# Substitutions in a minibinder against a bacterial pyrophosphokinase

The target is bacterial 2-amino-4-hydroxy-6-hydroxymethyldihydropteridine pyrophosphokinase, an enzyme of folate synthesis. The site consists mainly of a helix, a neighbouring strand and the loop that follows it.

Target sequence: MESNVFIALGSNMGDRELNLLRAVAEIGKLPETRITALSGFYETEPVGPVPEQPDFLNAVLRIETSLTPHRLLEELQRIETGLFGRRREMYQGPRSMDLDILLYGSLTVAVEGLVIPHPRLHQRHFVLVPLAEIAPDMIHPVQEKPVRELLASLPPGERVTKT

Starting sequence of the 90-residue binder: MERRVFEKGRATLEVERVRQPDGSHLIAFSLRYSDDSGRSVIYLEVPPTPHAINLFRYLVKLMALLLEIEPDEIISEEEADELLRRMVNA

Predicted complex (target, then binder):
Amino acid sequence: MESNVFIALGSNMGDRELNLLRAVAEIGKLPETRITALSGFYETEPVGPVPEQPDFLNAVLRIETSLTPHRLLEELQRIETGLFGRRREMYQGPRSMDLDILLYGSLTVAVEGLVIPHPRLHQRHFVLVPLAEIAPDMIHPVQEKPVRELLASLPPGERVTKT
Amino acid sequence: MERRVFEKGRATLEVERVRQPDGSHLIAFSLRYSDDSGRSVIYLEVPPTPHAINLFRYLVKLMALLLEIEPDEIISEEEADELLRRMVNA
């Protein structure tokens, strides 16, 4: 049982709030899994190469789980494709739902298809803002700093507004 | 008010102001829902701050989503805000 597992949720297509709430419901149904924290929902500017995408709604969950990192990833991918019908109409374009493992306790994992901590979490306002809201003292196992310090040292970037 | 329970169909939402051993308080939320496809269990404890008010609104909407009803059938947004404000400030 790992108590400090964090998942990022993001949606910029359709009814974004409803999409986040549906994902929360499905994660709460996972075997051996309990949701123990939920951040506010944040409206954020998209990052990446596709210009003028709609803004995202982002949040972070903390869960307790006995699922292994690989099993958890498989379940999150099943939720993305099975419930939300993952769309590939545009390279890195709008998404009805993105679910990413940010942290799995103090583990570091780097294999094909699974990288924990998420390789860019310490570089993204839309991750660090909601993560710091629910876990400011959580230590990033690679950066060896608490989340609040990672957020404080991040240079200006995408707009993140609590809704 | 120290505790409220909203039961409807296959779902139960509980909210409670809980005293900790050190004398401080938390707002504890519990949402349980079960159907043929599985169970959802969400348990959240937060300090008695405005975030607790927002979190309760999300949980009411989530309960309504799971039951396929309107949130007002559980509690109106105005009543939910008033309830949580009292609990936060108790």

All structures and outcomes here are computed predictions, with none measured. Each design is compared with its parent, the best design up to that point.

## The binder's helix and pairing strand

What is the predicted effect of Y43T+L65F on binding?

Neutral, so the parent stays. Binder Thr43 lacks the backbone hydrogen bond that Tyr43 makes with target Ile35. On the binder's helix, Phe65 keeps target Leu18 and Arg22 but loses Leu21. New contacts elsewhere, including a salt bridge from binder Lys61 to target Asp15, may compensate.

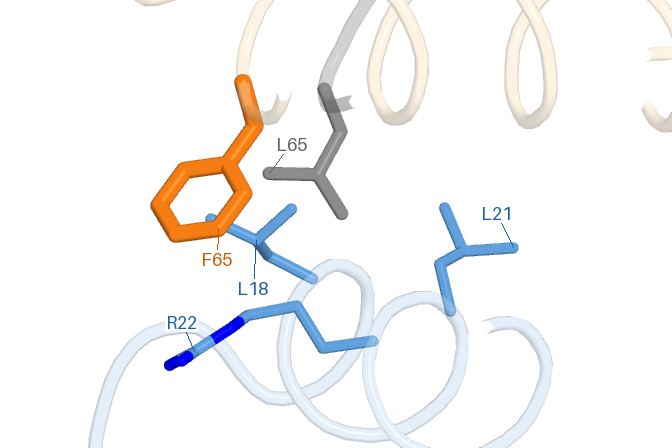
L65F beside target Leu18, Leu21 and Arg22, with the old side chain gray, the new one orange and target residues blue. These views use one predicted model apiece and draw its polar contacts as dashes; the text goes by what most predictions agree on, which may be fewer bonds.

Does Y43L+Y58S help or harm binding?

It harms predicted binding greatly. Binder Leu43 loses the backbone bond to target Ile35. Binder Ser58 trades tyrosine's packing and hydrogen bond with target Phe41 for a hydrogen bond to Glu17, and the helix loses contacts with target Leu38. Lost nonpolar bulk is a plausible cause, though neither substitution is tested alone.

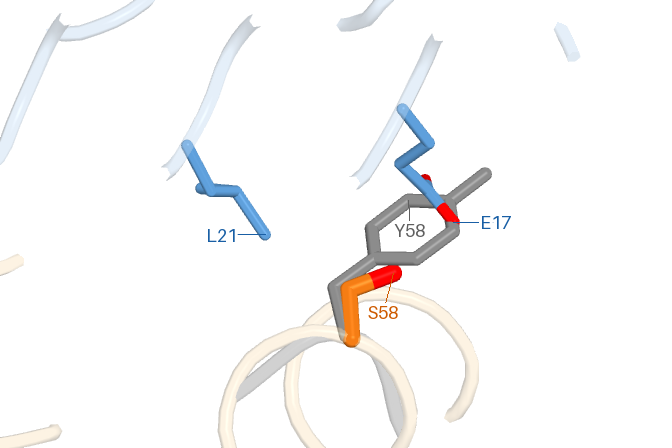
Y58S near target Glu17 and Leu21, with the old binder laid onto the new pose.

What would you expect from L62P?

Expect much weaker binding. Binder Leu62 rests against target Leu21 and Ala25, whereas proline reaches only Leu21 and the binder shifts position. Proline lacks a backbone amide hydrogen and probably distorts the helix.

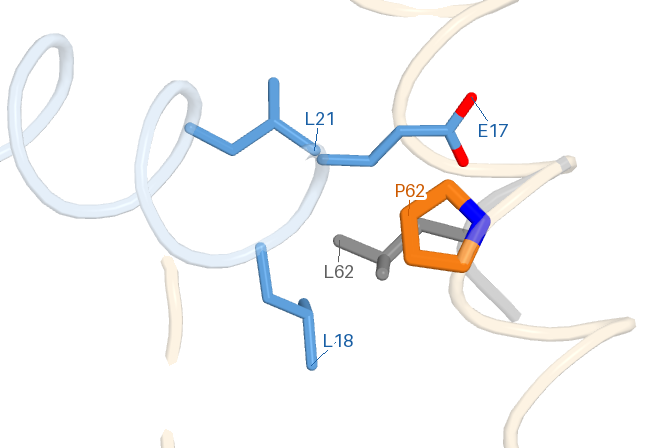
L62P near target Glu17, Leu18 and Leu21, with the old binder laid onto the new pose.

Does the L62W design hold the target as well as its parent?

No, it is predicted to hold far less well. The binder cannot be placed reliably, so its new contacts are unknown. Tryptophan may be too large for leucine's space against target Leu21 and Ala25.

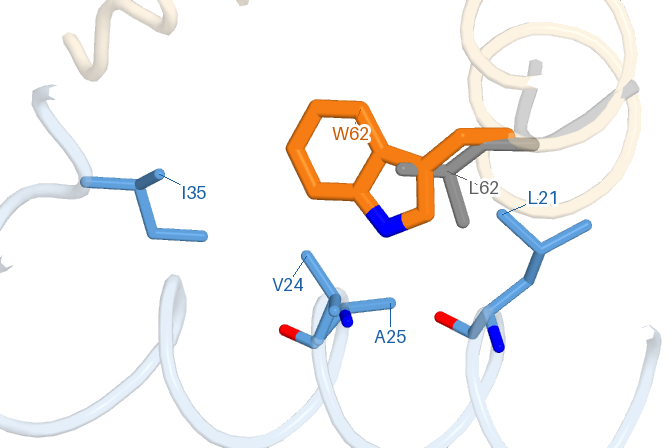
L62W with target Leu21, Val24, Ala25 and Ile35.

H51R+Y58F: keep or toss?

Toss; modelled binding worsens. Binder His51 hydrogen-bonds to target Glu133 and the Leu38 backbone, while Arg51 loses both bonds and brings a positive charge near target Lys162. Binder Phe58 meets target Leu21, Val24, Leu38 and Phe41, but has no hydroxyl to bond with the Phe41 backbone. Charge repulsion may contribute, although either substitution could be responsible.

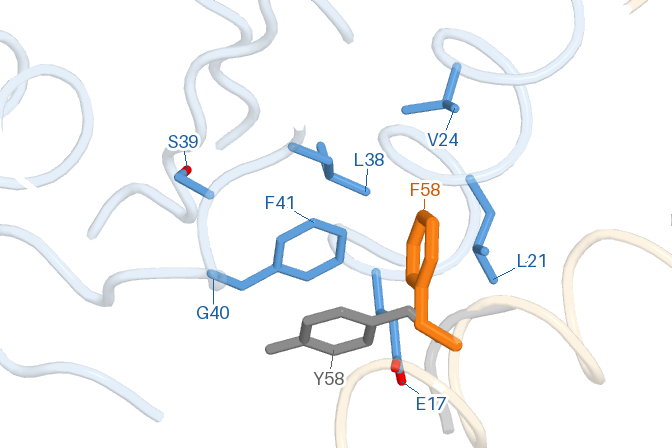
Y58F among target Leu21, Val24, Leu38 and Phe41.

## The target's strands and adjoining loop

How does Y43E affect predicted binding?

Positively, and this design becomes the parent. Binder Glu43 keeps the backbone bond to target Ile35 and adds a salt bridge with Arg34. Binder Val41 also gains contact with target Arg34 and a backbone bond to Ile35, so closer strand pairing may explain the gain.

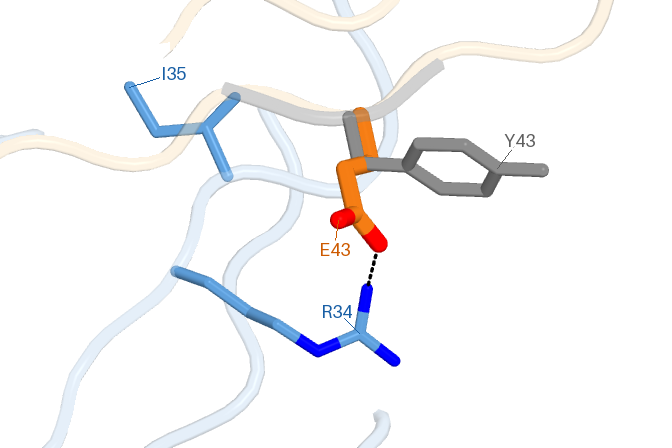
Y43E beside target Arg34 and Ile35.

Put plainly, is L44F a help or a harm?

It harms computed binding. On the binder's strand, Phe44 touches target Thr36, Ala37 and Leu38 just as leucine does. However, binder Val41 loses its contact with target Arg34, and binder Leu66 with target Ala25, suggesting that the larger ring disturbs the fit elsewhere.

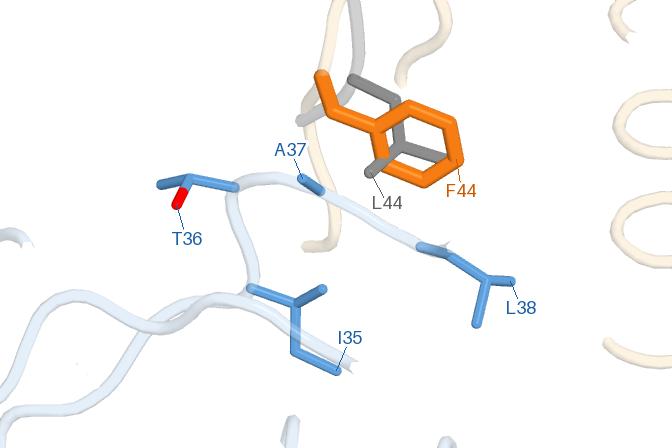
L44F along target Ile35, Thr36, Ala37 and Leu38.

What should happen if N54Q+Y58I is applied?

Expect stronger binding, probably; both substitutions pass into the new parent. Binder Asn54 only grazes target Thr163, while the longer Gln54 lies against target Lys162 and hydrogen-bonds to it. Binder Ile58 keeps a nonpolar contact with target Phe41 but gives up Leu21. The new bond may help, but the credit cannot be divided.

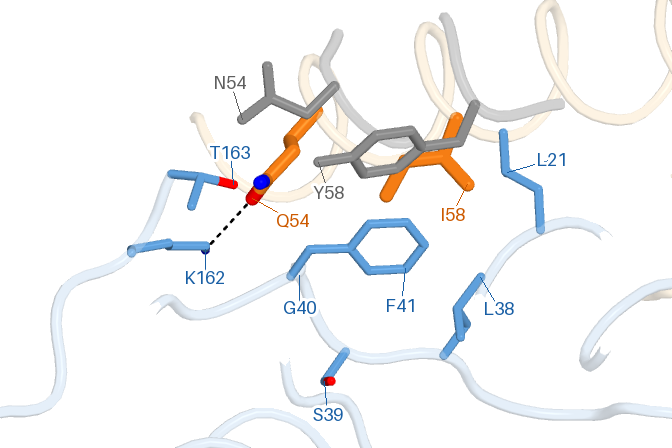
N54Q+Y58I with target Leu21, Phe41, Lys162 and Thr163.

Does the E43D design still hold on as well?

Yes, about as well in the prediction, and the parent stays. The shorter binder Asp43 preserves both the salt bridge to target Arg34 and the backbone bond to Ile35. Binder Ser40 loses its hydrogen bond to target Gly28 at no evident cost.

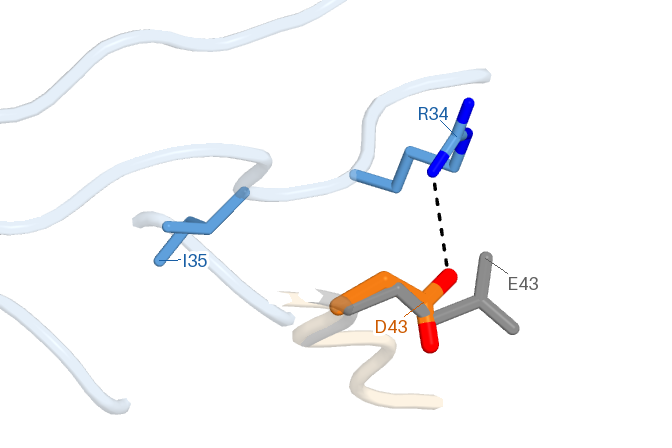
E43D beside target Arg34 and Ile35.

## Along the binder's fourth strand

Is S40G one to keep or toss?

Keep; predicted binding improves, making this the parent. Binder Gly40 gives up serine's hydrogen bond to target Gly28 and most of its contact with Lys29. Binder Tyr33 now settles against target Ala25 and bonds to its backbone. Removing the side chain may make room for this, apparently outweighing the approach of binder Asp35 to the similarly charged target Glu26.

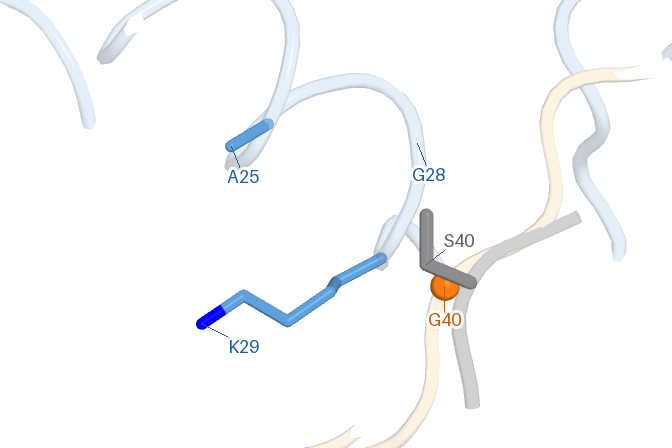
S40G near target Ala25, Gly28 and Lys29.

What is the modelled effect of R39E+L44P on binding?

Neutral, and neither is carried forward. Binder position 39 only brushes target Gly28 and Lys29 with either charge. Binder Pro44 loosens leucine's packing along target Ile35 to Leu38, while binder Leu62 gains target Val24. The contacts do not readily explain why proline is tolerated in this strand.

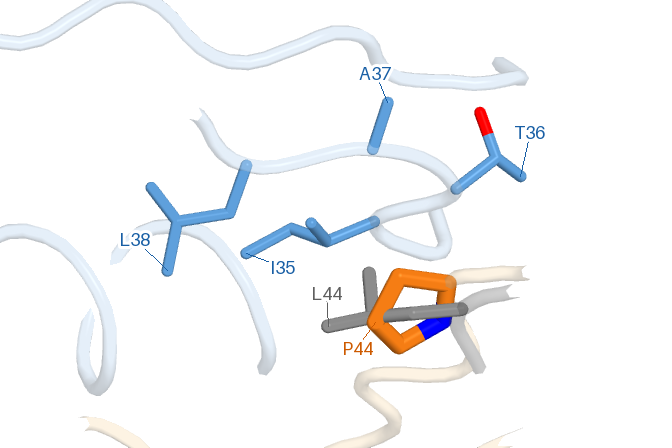
L44P along target Ile35, Thr36, Ala37 and Leu38.

Does E43N help or harm?

Neither, really, in predicted binding, so the parent keeps Glu43. Binder Asn43 loses the salt bridge to target Arg34 but retains the backbone bond to Ile35. The charge therefore seems dispensable in this parent.

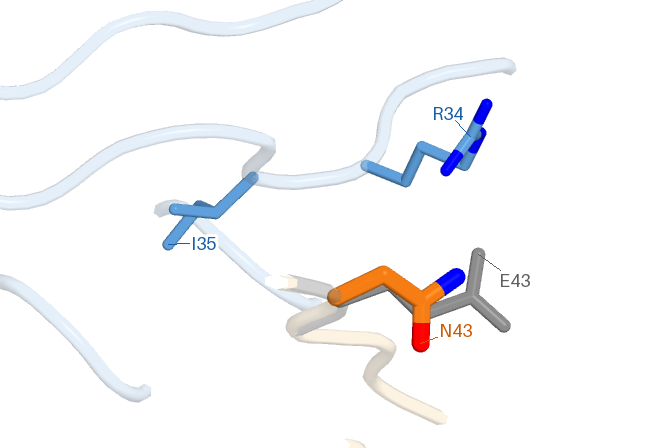
E43N beside target Arg34 and Ile35.

What would you expect G40Y to do?

Expect weaker binding, most likely. Where glycine hardly reaches the target, binder Tyr40 contacts target Ala25, Gly28 and Lys29 and bonds to the Val24 backbone. Yet binder Tyr33 loses its hold on target Ala25 and Lys29. The new ring appears to displace a more useful one.

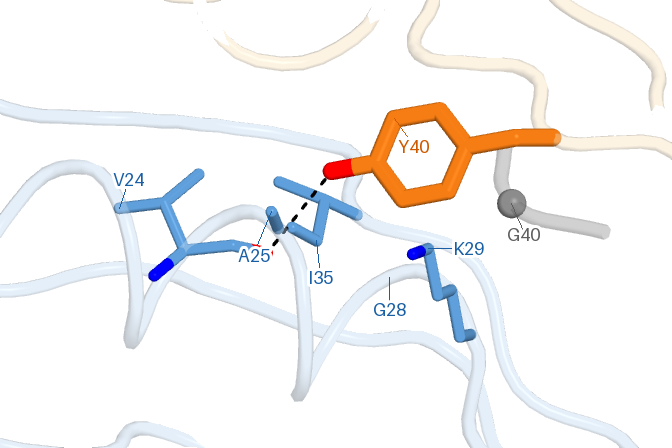
G40Y with target Val24, Ala25, Gly28 and Lys29.

Does I42V+L44V hold the target as well as before?

Yes, predicted binding is about the same, and the parent stays. Binder Val42 touches target Ile35 as isoleucine does. Binder Val44 keeps target Thr36 and Ala37 but loses Ile35 and Leu38, so leucine's full reach seems unnecessary.

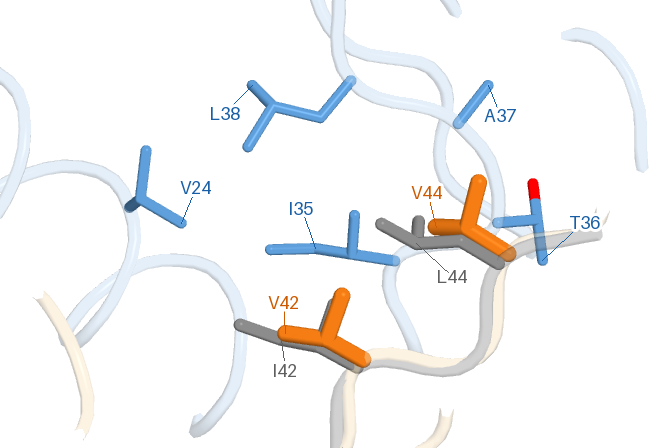
I42V+L44V with target Ile35, Thr36, Ala37 and Leu38.

## Around target Leu38 and Ala25

R39Y+H51A: keep or toss?

Either, since computed binding hardly changes; the parent is retained. Binder Tyr39, like arginine, only skims target Gly28 and Lys29. Binder Ala51 loses histidine's bond to target Leu38 and its contact with Glu133, which suggests that neither is essential here.

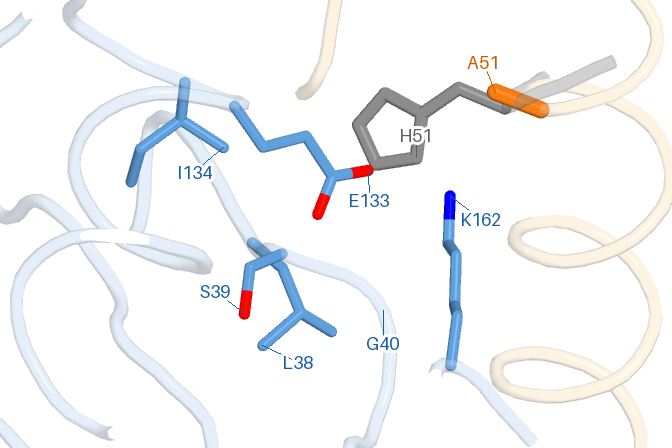
H51A near target Leu38, Glu133 and Lys162.

What is the predicted effect of L44I?

Neutral, leaving the parent unchanged. Binder Ile44 keeps target Thr36, Ala37 and Leu38 but loses Ile35, while binder His51 gains a hydrogen bond to target Glu133. A nonpolar side chain of the same size seems to fit equally well.

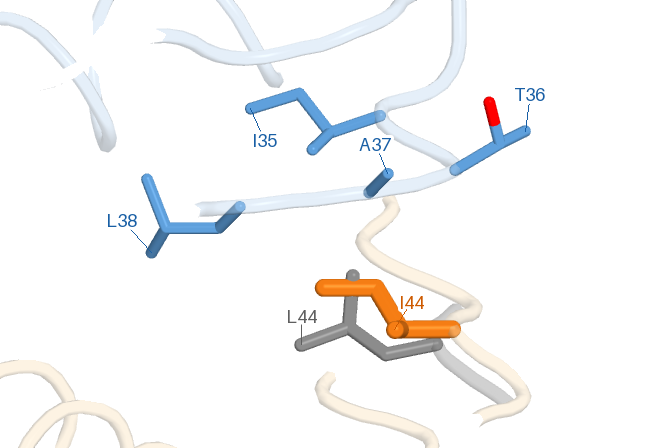
L44I along target Ile35, Thr36, Ala37 and Leu38.

Does I42Y+K61T help or harm binding?

It harms predicted binding and is dropped. Binder Tyr42 extends beyond target Ile35 to Val24, Ala25 and Gly28, bonding to the Ala25 backbone as binder Tyr33 loses that bond. Binder Thr61 exchanges lysine's salt bridge with target Glu17 for contact with Leu21. Either loss could explain the result.

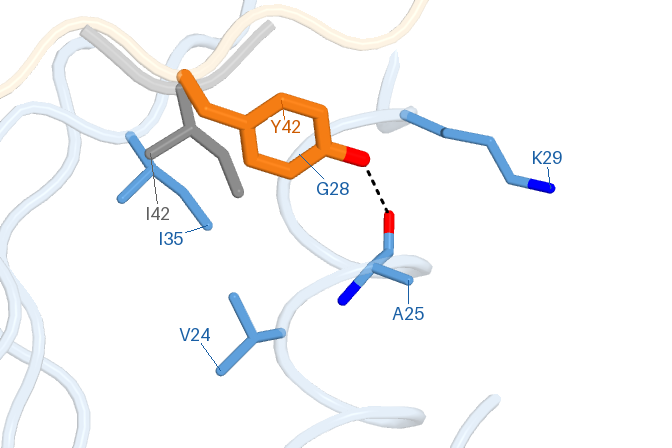
I42Y among target Val24, Ala25, Gly28 and Ile35.

## The whole interface

The best design carries S40G+Y43E+N54Q+Y58I. It is predicted to bind far better than the start, with a confidently modelled interface.

Final sequence: MERRVFEKGRATLEVERVRQPDGSHLIAFSLRYSDDSGRGVIELEVPPTPHAIQLFRILVKLMALLLEIEPDEIISEEEADELLRRMVNA

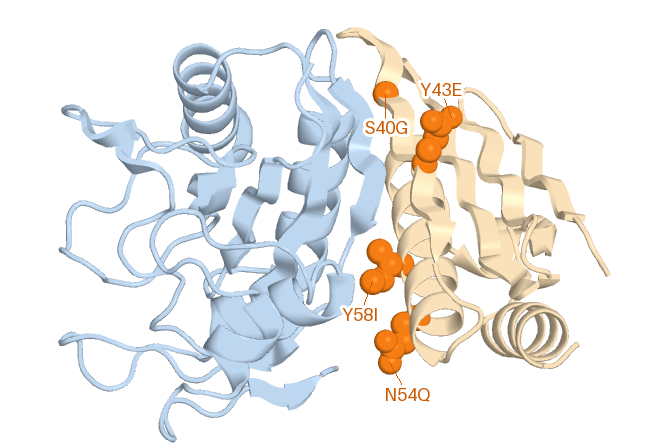
The final complex, with the target pale blue, the binder pale orange and side chains that differ from the start as orange spheres.

The predictions favor a binder helix with a nonpolar face: Leu62 against target Leu21 and Ala25, Leu65 near target Leu18, Leu55 on target Leu38, and a hydrophobic residue at 58 on target Phe41. Binder Ile58 does well together with Gln54, which reaches target Lys162, while binder Lys61 pairs with target Glu17.

On the binder's strand, they favor backbone pairing of positions 41 and 43 with target Ile35, with glutamate, aspartate or asparagine at 43. They also favor glycine at binder position 40 and isoleucine or valine at 42, apparently leaving binder Tyr33 room against target Ala25.

Binder positions 39, 44 and 51 tolerate some variety. The predictions argue against proline or tryptophan at 62, tyrosine at 40 and phenylalanine at 44. They also disfavor Y43L+Y58S, H51R+Y58F and I42Y+K61T, each judged only as a pair.